Biochemist: The target is a SnoaL-like domain-containing protein from Actinomycetes: MSSAHLTPATDLAGYLTRYAEEITFGDEEPGTVMDRYHTPDYELVNDGILLDRQRLLDHVHSGRRRAAAVRVEVDEALVSGDRVAARYRLTASMRRGNVISTEIHMFGRLADDGRLRRATQLTRTIPASDGGATGP

The starting nanobody, numbered sequentially, is: EVQLVESGGGVVQPGGSLRLSCAASGSTFSEYILYWYRQAAGIERELIATISEDGTPSYVDSVKGRFTISRDNSENTMYLQMNSLRAEDTGLYYCAALKMDGVTSRAYWGQGTLVTVSS

Modelled complex:
């Protein structure tokens, strides 16, 4: 087999869907999966919180204990030079039975090898139902 | 939804100490990773300390040995003990909380408490 692994540069939408499953449910060590798609100095700013590789690994361990299923639906994905942008929805089914859906807007920068070096994202939880009324 | 309120900021001389508190309402801290950030004027907000769900702390190099983060889940409160304060520690100090339910996350932020280190 000589097919290249996909990278954020070559298939941004594919990266978003495959990484979520691989990092949460795969048999590989989390660090190996992260390094496949992200540079060693990768930083994610998530809703204003800076997460480097070690902090992301800490979060992955929590997700592996709690999630039963994950699905990513990519609504838009763009790559231009070393820049990427995406809008996608992530739905997580938790082992406790609840389901959480999140809309994510993401911008990022690529390294020369096609891996993600930096990303910034804003998230919004998708509510099950919104009424038209406001509280007192 | 989680609301966070910092307290304990103030004016202190170099070499002094302060203890900051971050109290949560609306949810319990036990499932959250907690953070302290600071922001000096004209500079981007920077992480200074993190404490995991199980209480394991982590610090950036500039505060190691001087600052101690801790949490009290029964009181829904996180603390930052700041010792040997320096002028460069001046800034707005924010607490933040992040819950990652598998591959989802949302962060909540406090409004900040001001720390001024001056002679």
């Amino acid at each position: 087999m000589s097919s290249a692994h996909l990278t954020p540069a070559t298939d941004l939408a594919g990266y978003l869907t495959r990484y979520a499953e691989e990092i949460t449910f795969g048999d590989e060590e989390p660090g190996t999966v992260m390094d496949r798609y992200h540079t060693p100095d990768y930083e994610l700013v998530n809703d204003g919180i800076l997460l480097d590789r070690q902090r992301l690994l800490d979060h992955v361990h929590s997700g592996r204990r709690r999630a039963a299923a994950v699905r990513v639906e990519v609504d838009e994905a763009l790559v231009s030079g070393d820049r990427v942008a995406a809008r996608y929805r992530l739905t997580a089914s938790m082992r406790r039975g609840n389901v959480i859906s999140t809309e994510i807007h993401m911008f990022g920068r690529l390294a020369d090898d096609g891996r993600l070096r930096r990303a910034t994202q804003l998230t919004r939880t998708i509510p099950a139902s919104d009424g038209g009324a406001t509280g007192p | 939804e989680v609301q966070l309120v910092e307290s304990g900021g103030g004016v202190v001389q170099p070499g002094g100490s302060l203890r900051l508190s971050c109290a949560a309402s609306g949810s319990t801290f036990s499932e959250y990773i907690l953070y302290w950030y600071r922001q000096a004027a004209g500079i981007e907000r920077e992480l200074i300390a993190t404490i995991s769900e199980d209480g394991t702390p982590s610090y950036v190099d500039s505060v190691k040995g001087r600052f101690t983060i801790s949490r009290d889940n029964s009181e829904n409160t996180m603390y930052l003990q700041m010792n040997s304060l320096r002028a460069e520690d001046t800034g707005l100090y924010y607490c933040a909380a992040l819950k990652m339910d598998g591959v989802t996350s949302r962060a909540y932020w406090g409004q900040g408490t001001l720390v001024t280190v001056s002679s």

Structural biologist: All structures and effects on binding here are computed, not measured.

Biochemist: What do the binder replacements E53D and R106F do?

Structural biologist: Glu53 in CDR2 hydrogen-bonds to target Ser62, while Arg106 in CDR3 grazes target Asp47, Thr123 and Thr125. The variant ranks worse than the start. Asp53 keeps the bond and adds salt bridges to target Arg65 and Arg66, and Phe106 makes only glancing contacts, so the decline has no evident cause.

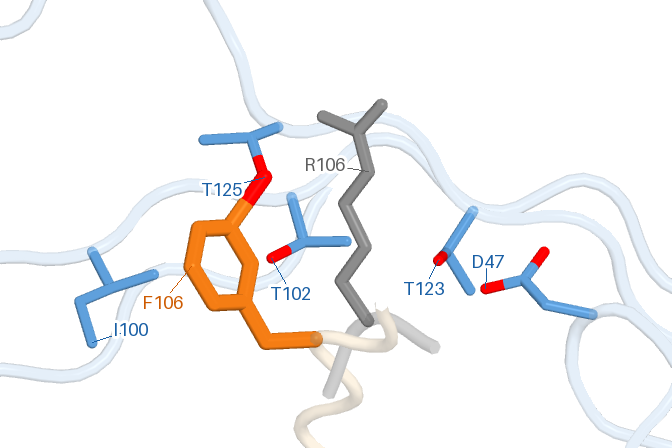
R106F near target Asp47, Ile100 and Thr125, with the old side chain gray, the new orange and target residues blue. Only one of the repeated predictions is pictured each time, with dashes for its possible hydrogen bonds; only those that persist from model to model count as bonds in the text.

Biochemist: And Y35E with D101L?

Structural biologist: Tyr35 in CDR1 rests on target Ile49 and Leu51, and Asp101 in CDR3 on target Met94. The pair is predicted to be tolerated, without gain, so the start remains the incumbent. The binder shifts, Glu35 forms a salt bridge with target Arg55, and Leu101 brushes target Leu90. New interactions may offset the lost packing.

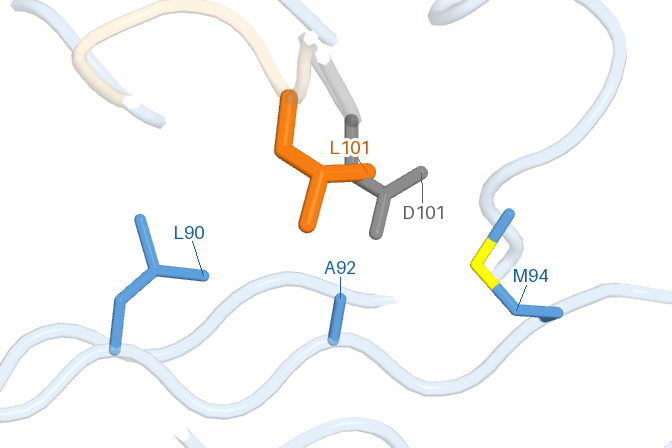
D101L near target Leu90, Ala92 and Met94, with the old binder laid onto the new pose.

Biochemist: What about D101Q with T104N?

Structural biologist: Asp101 lies against target Met94, and Thr104, also in CDR3, skims target Leu90 and Thr102. This ranks better and becomes the incumbent. Gln101 retains the Met94 contact, while Asn104 packs against Leu90 and hydrogen-bonds to Thr102. Either that closer fit or removing a charge beside methionine could help.

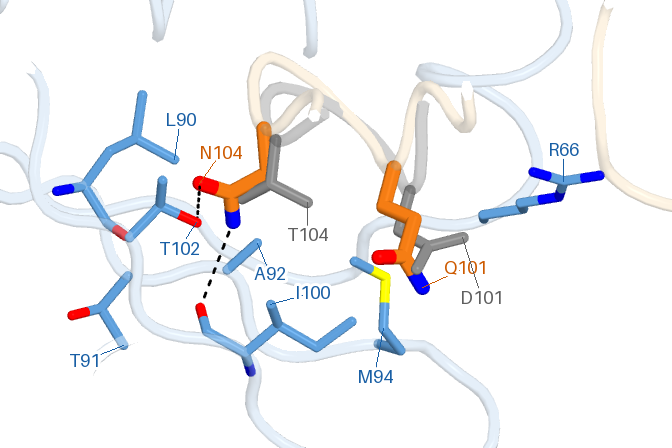
D101Q and T104N with target Leu90, Met94 and Thr102.

Biochemist: How does R106Y fare?

Structural biologist: Arg106 lightly touches target Asn46, Asp47 and the strand from Thr123 to Thr125. The replacement is computed to be unfavorable. Tyr106 settles against target Ile100, but binder Tyr37 loses its packing with target Ile49. Giving up a positive charge near Asp47 may matter.

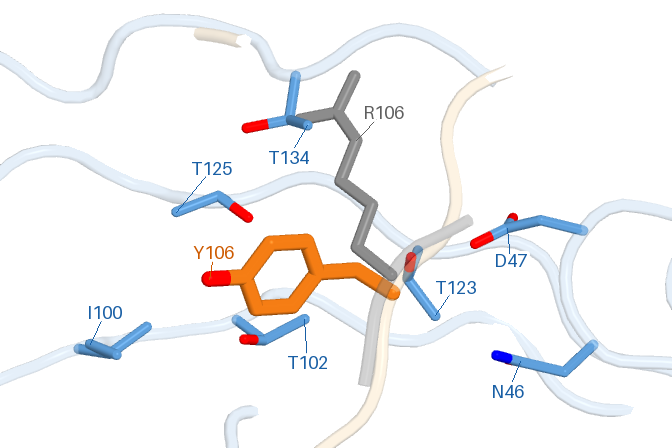
R106Y with target Asp47, Ile100 and Thr125.

Biochemist: Suppose R106Y comes with Y35W?

Structural biologist: In the incumbent, Tyr35 leans on target Ile49, and Arg106 has those same light contacts. This variant ranks far worse. Trp35 reaches target Ile49 and Leu51, and Tyr106 meets target Thr125. The larger ring at 35 may fit awkwardly, though the contacts don't show it.

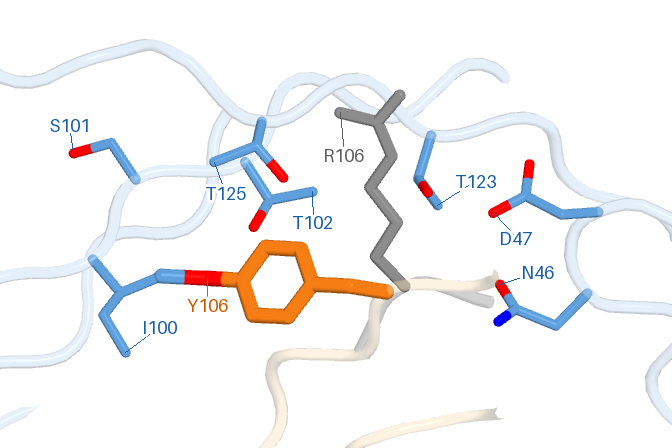
R106Y with target Asn46, Ile100 and Thr125.

Biochemist: What happens with I33Y and N104A?

Structural biologist: Ile33 in CDR1 contacts target His59, and Asn104 engages target Leu90 and Thr102. The pair is predicted to be advantageous, and both are carried forward. Tyr33 lies against target Asp58 and His59 and bonds to the Asp58 backbone, while Ala104 meets target Ile104. Binder Leu98 also gains packing with target Ile49 and His59. Tyrosine's reach plausibly suits the helix, and a methyl group the nonpolar strand residue, but their shares can't be separated.

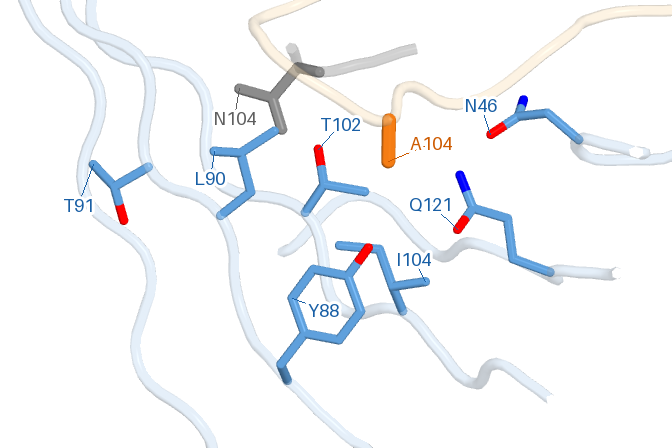
N104A with target Leu90, Thr102 and Ile104.

Biochemist: And Q101I together with A104H?

Structural biologist: Gln101 touches target Met94, and Ala104 target Ile104. These replacements are expected to reduce affinity. Ile101 moves to target Ile100, and His104 hydrogen-bonds to target Tyr88 and Gln121, while binder Ala96 leaves target Ile49. The new bonds may not repay the cost of burying a larger polar group.

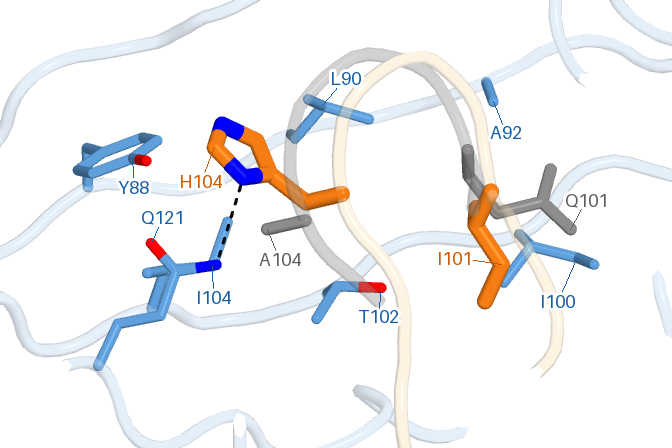
A104H and Q101I with target Tyr88, Ile100 and Gln121.

Biochemist: How about E31L and L98V?

Structural biologist: Glu31 in CDR1 packs against target Arg66 and forms a salt bridge with target Arg96. Leu98 in CDR3 spans target Ile49, Leu51 and His59. The result is computed to be strongly unfavorable. Leu31 keeps only Arg66, and the shorter Val98 misses Leu51, so lost charge pairing and lost packing could both contribute.

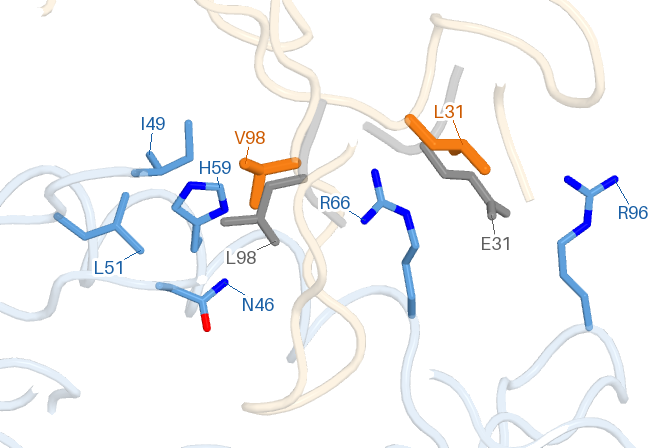
L98V and E31L with target Leu51, His59, Arg66 and Arg96.

Biochemist: What does L98F do?

Structural biologist: Leu98 starts from those same three contacts. Phenylalanine ranks worse. It keeps them and adds target Asn46, but the backbones of binder Ser105 and Ala107 lose their hydrogen bonds to target Asn46 and Asp47. The ring probably nudges CDR3 away from that turn.

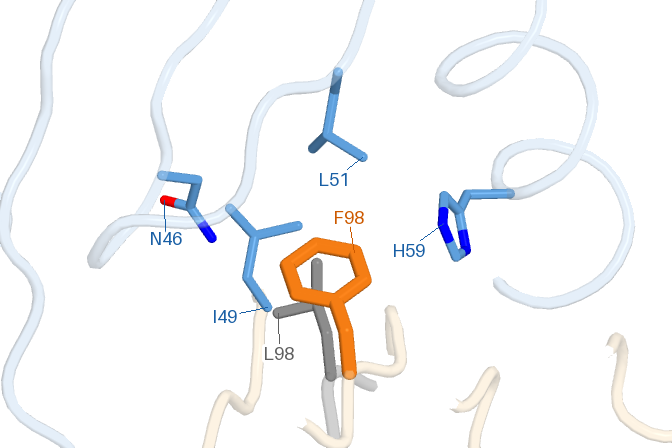
L98F with target Asn46, Ile49, Leu51 and His59.

Biochemist: And R106L?

Structural biologist: Arg106 sits loosely by target Asp47, Thr123 and Thr125. Leucine is predicted to be damaging. It contacts target Ile100, and the same two CDR3 backbone bonds disappear. Arginine may help through its charge or by favoring the loop's position, despite touching so little.

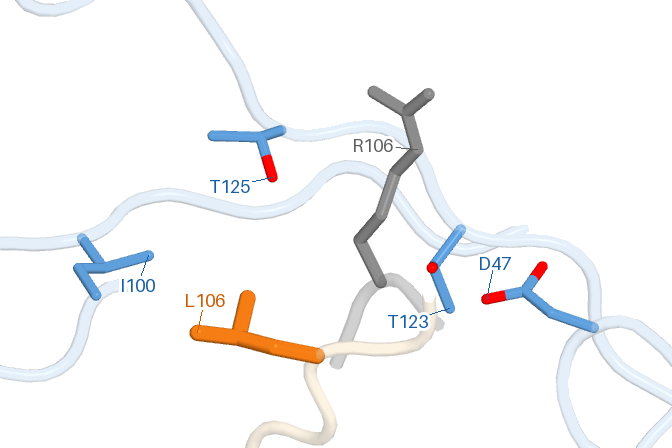
R106L with target Asp47, Ile100, Thr123 and Thr125.

Biochemist: What comes of Y35S?

Structural biologist: Tyr35 now rests on target Ile49 and hydrogen-bonds to target His59. The variant ranks worse. Ser35 finds no consistent partner, the binder shifts, and its Leu98 loses His59. Serine keeps a hydroxyl but seems too short to bridge the gap.

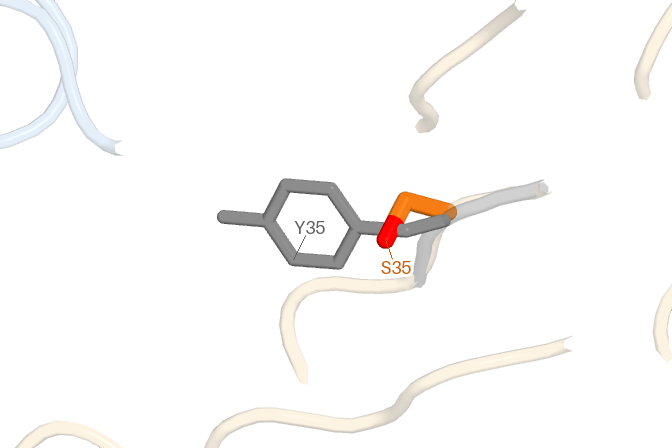
Y35S, with the old binder laid onto the new pose and no target residue close enough to draw.

Biochemist: What about M100W?

Structural biologist: Met100 in CDR3 touches target His59, and its backbone bonds to target Arg66. Tryptophan is expected to enhance affinity greatly, giving a new incumbent. It keeps both interactions and adds target Leu44, Asn46, Leu51 and Leu56, while binder Tyr33 and Tyr35 pick up target Arg55. The broad indole apparently fills a leucine-lined hollow between strands and helix.

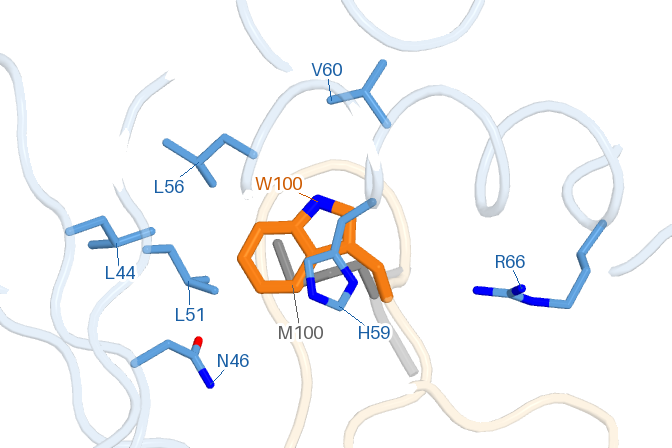
M100W with target Leu44, Leu51, Leu56 and His59.

Biochemist: How do Y33V and A104T compare with that?

Structural biologist: Tyr33 hydrogen-bonds to target Arg55 and lies against it and His59, while Ala104 touches target Ile104. The pair ranks far worse. Val33 retains only His59, Thr104 bonds to target Gln121, and binder Trp100 loses target Leu44. A looser hold on the helix may be responsible.

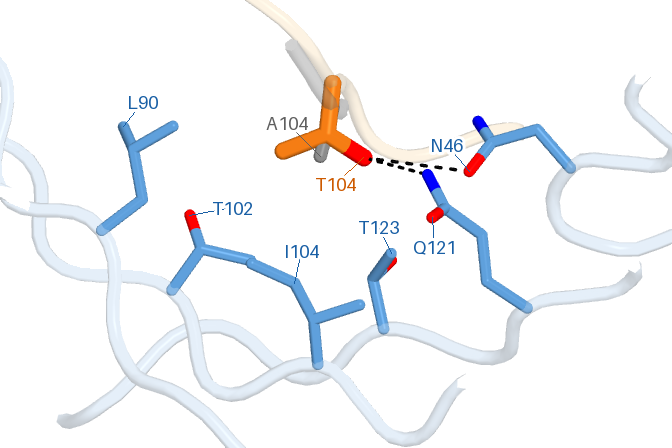
A104T with target Leu90, Ile104 and Gln121.

Biochemist: And Y35T with A107V?

Structural biologist: Tyr35 engages target Ile49, Arg55 and His59. Ala107 in CDR3 nestles against target Asp47 and Ile49, its backbone bonding to Asp47. The combination is predicted to be severely damaging. Thr35 keeps just Ile49, and Val107 just its Asp47 packing. Losing the ring and crowding the turn are both plausible causes.

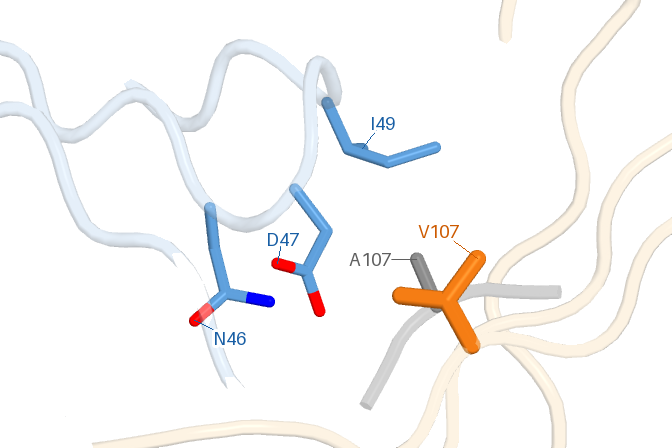
A107V with target Asn46, Asp47 and Ile49.

Biochemist: What does Y33V do alone?

Structural biologist: Tyr33 again starts against target Arg55 and His59. This ranks far worse too, so the drop does not require A104T. Val33 reaches only His59, and binder Tyr35 loses its Arg55 packing and His59 bond. The two tyrosines appear to support each other.

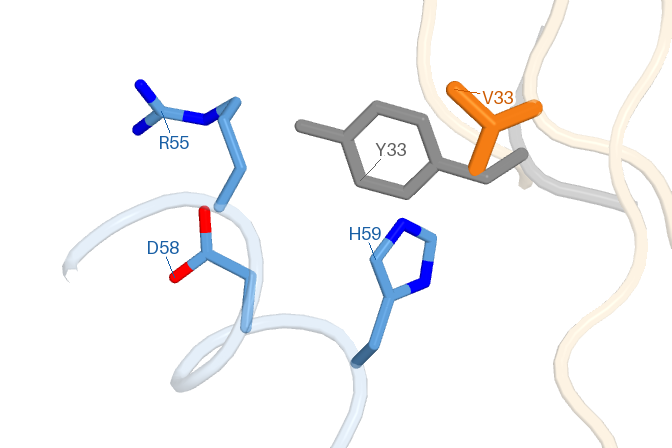
Y33V with target Arg55, Asp58 and His59.

Biochemist: How about Y35I plus W100A?

Structural biologist: Tyr35 contacts target Ile49, Arg55 and His59, and Trp100 occupies the leucine-lined hollow. Affinity is expected to fall sharply. Ile35 holds only Ile49, and Ala100 only His59. Both remain nonpolar, which suggests that size and shape count here as well.

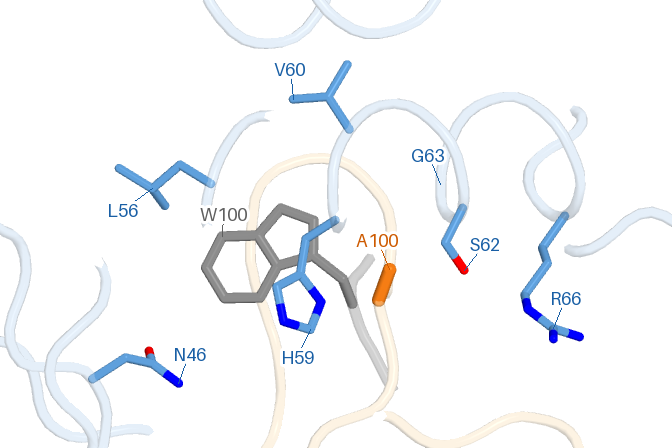
W100A with target Asn46, Leu56, His59 and Arg66.

Biochemist: And E31W?

Structural biologist: Glu31 lies along target Arg66 and pairs with target Arg96. The replacement is computed to be highly unfavorable. Trp31 keeps Arg66 but cannot form the salt bridge, and binder Tyr33 and Tyr35 both lose target Arg55. A negative charge probably helps position CDR1 beside these arginines.

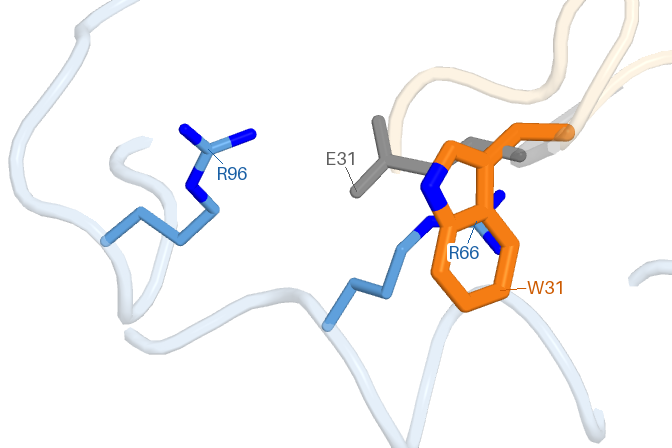
E31W with target Arg66 and Arg96.

Biochemist: Which design comes out best overall?

Structural biologist: The incumbent carrying I33Y, M100W, D101Q and T104A, which ranks far better than the start and has a confidently predicted interface: EVQLVESGGGVVQPGGSLRLSCAASGSTFSEYYLYWYRQAAGIERELIATISEDGTPSYVDSVKGRFTISRDNSENTMYLQMNSLRAEDTGLYYCAALKWQGVASRAYWGQGTLVTVSS

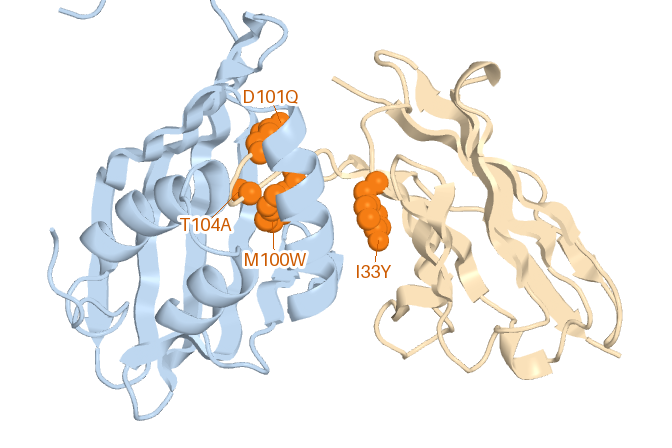
The final complex, with the target pale blue, the binder pale orange and side chains that differ from the start as orange spheres.

Biochemist: So what does this target want from a binder?

Structural biologist: The predictions favor a large aromatic at binder position 100, against target Leu44, Leu51 and Leu56. Tryptophan there is the one gain traced to a single replacement. They also favor tyrosines at 33 and 35 around target Arg55 and His59, glutamate at 31 beside target Arg96, and leucine at 98. Binder Gln101 and Ala104 fit, although each arrives with a partner, so its own contribution is uncertain.

The model also relies on binder Tyr37, Ser105, Ala107 and Trp109 hydrogen-bonding along the target from Asn46 to Leu50. The predictions discourage bulk that disturbs those bonds, trimming the key aromatics, and exchanging Glu31 or Arg106 for hydrophobic residues. An added contact often fails to improve the ranking when others are lost along with it.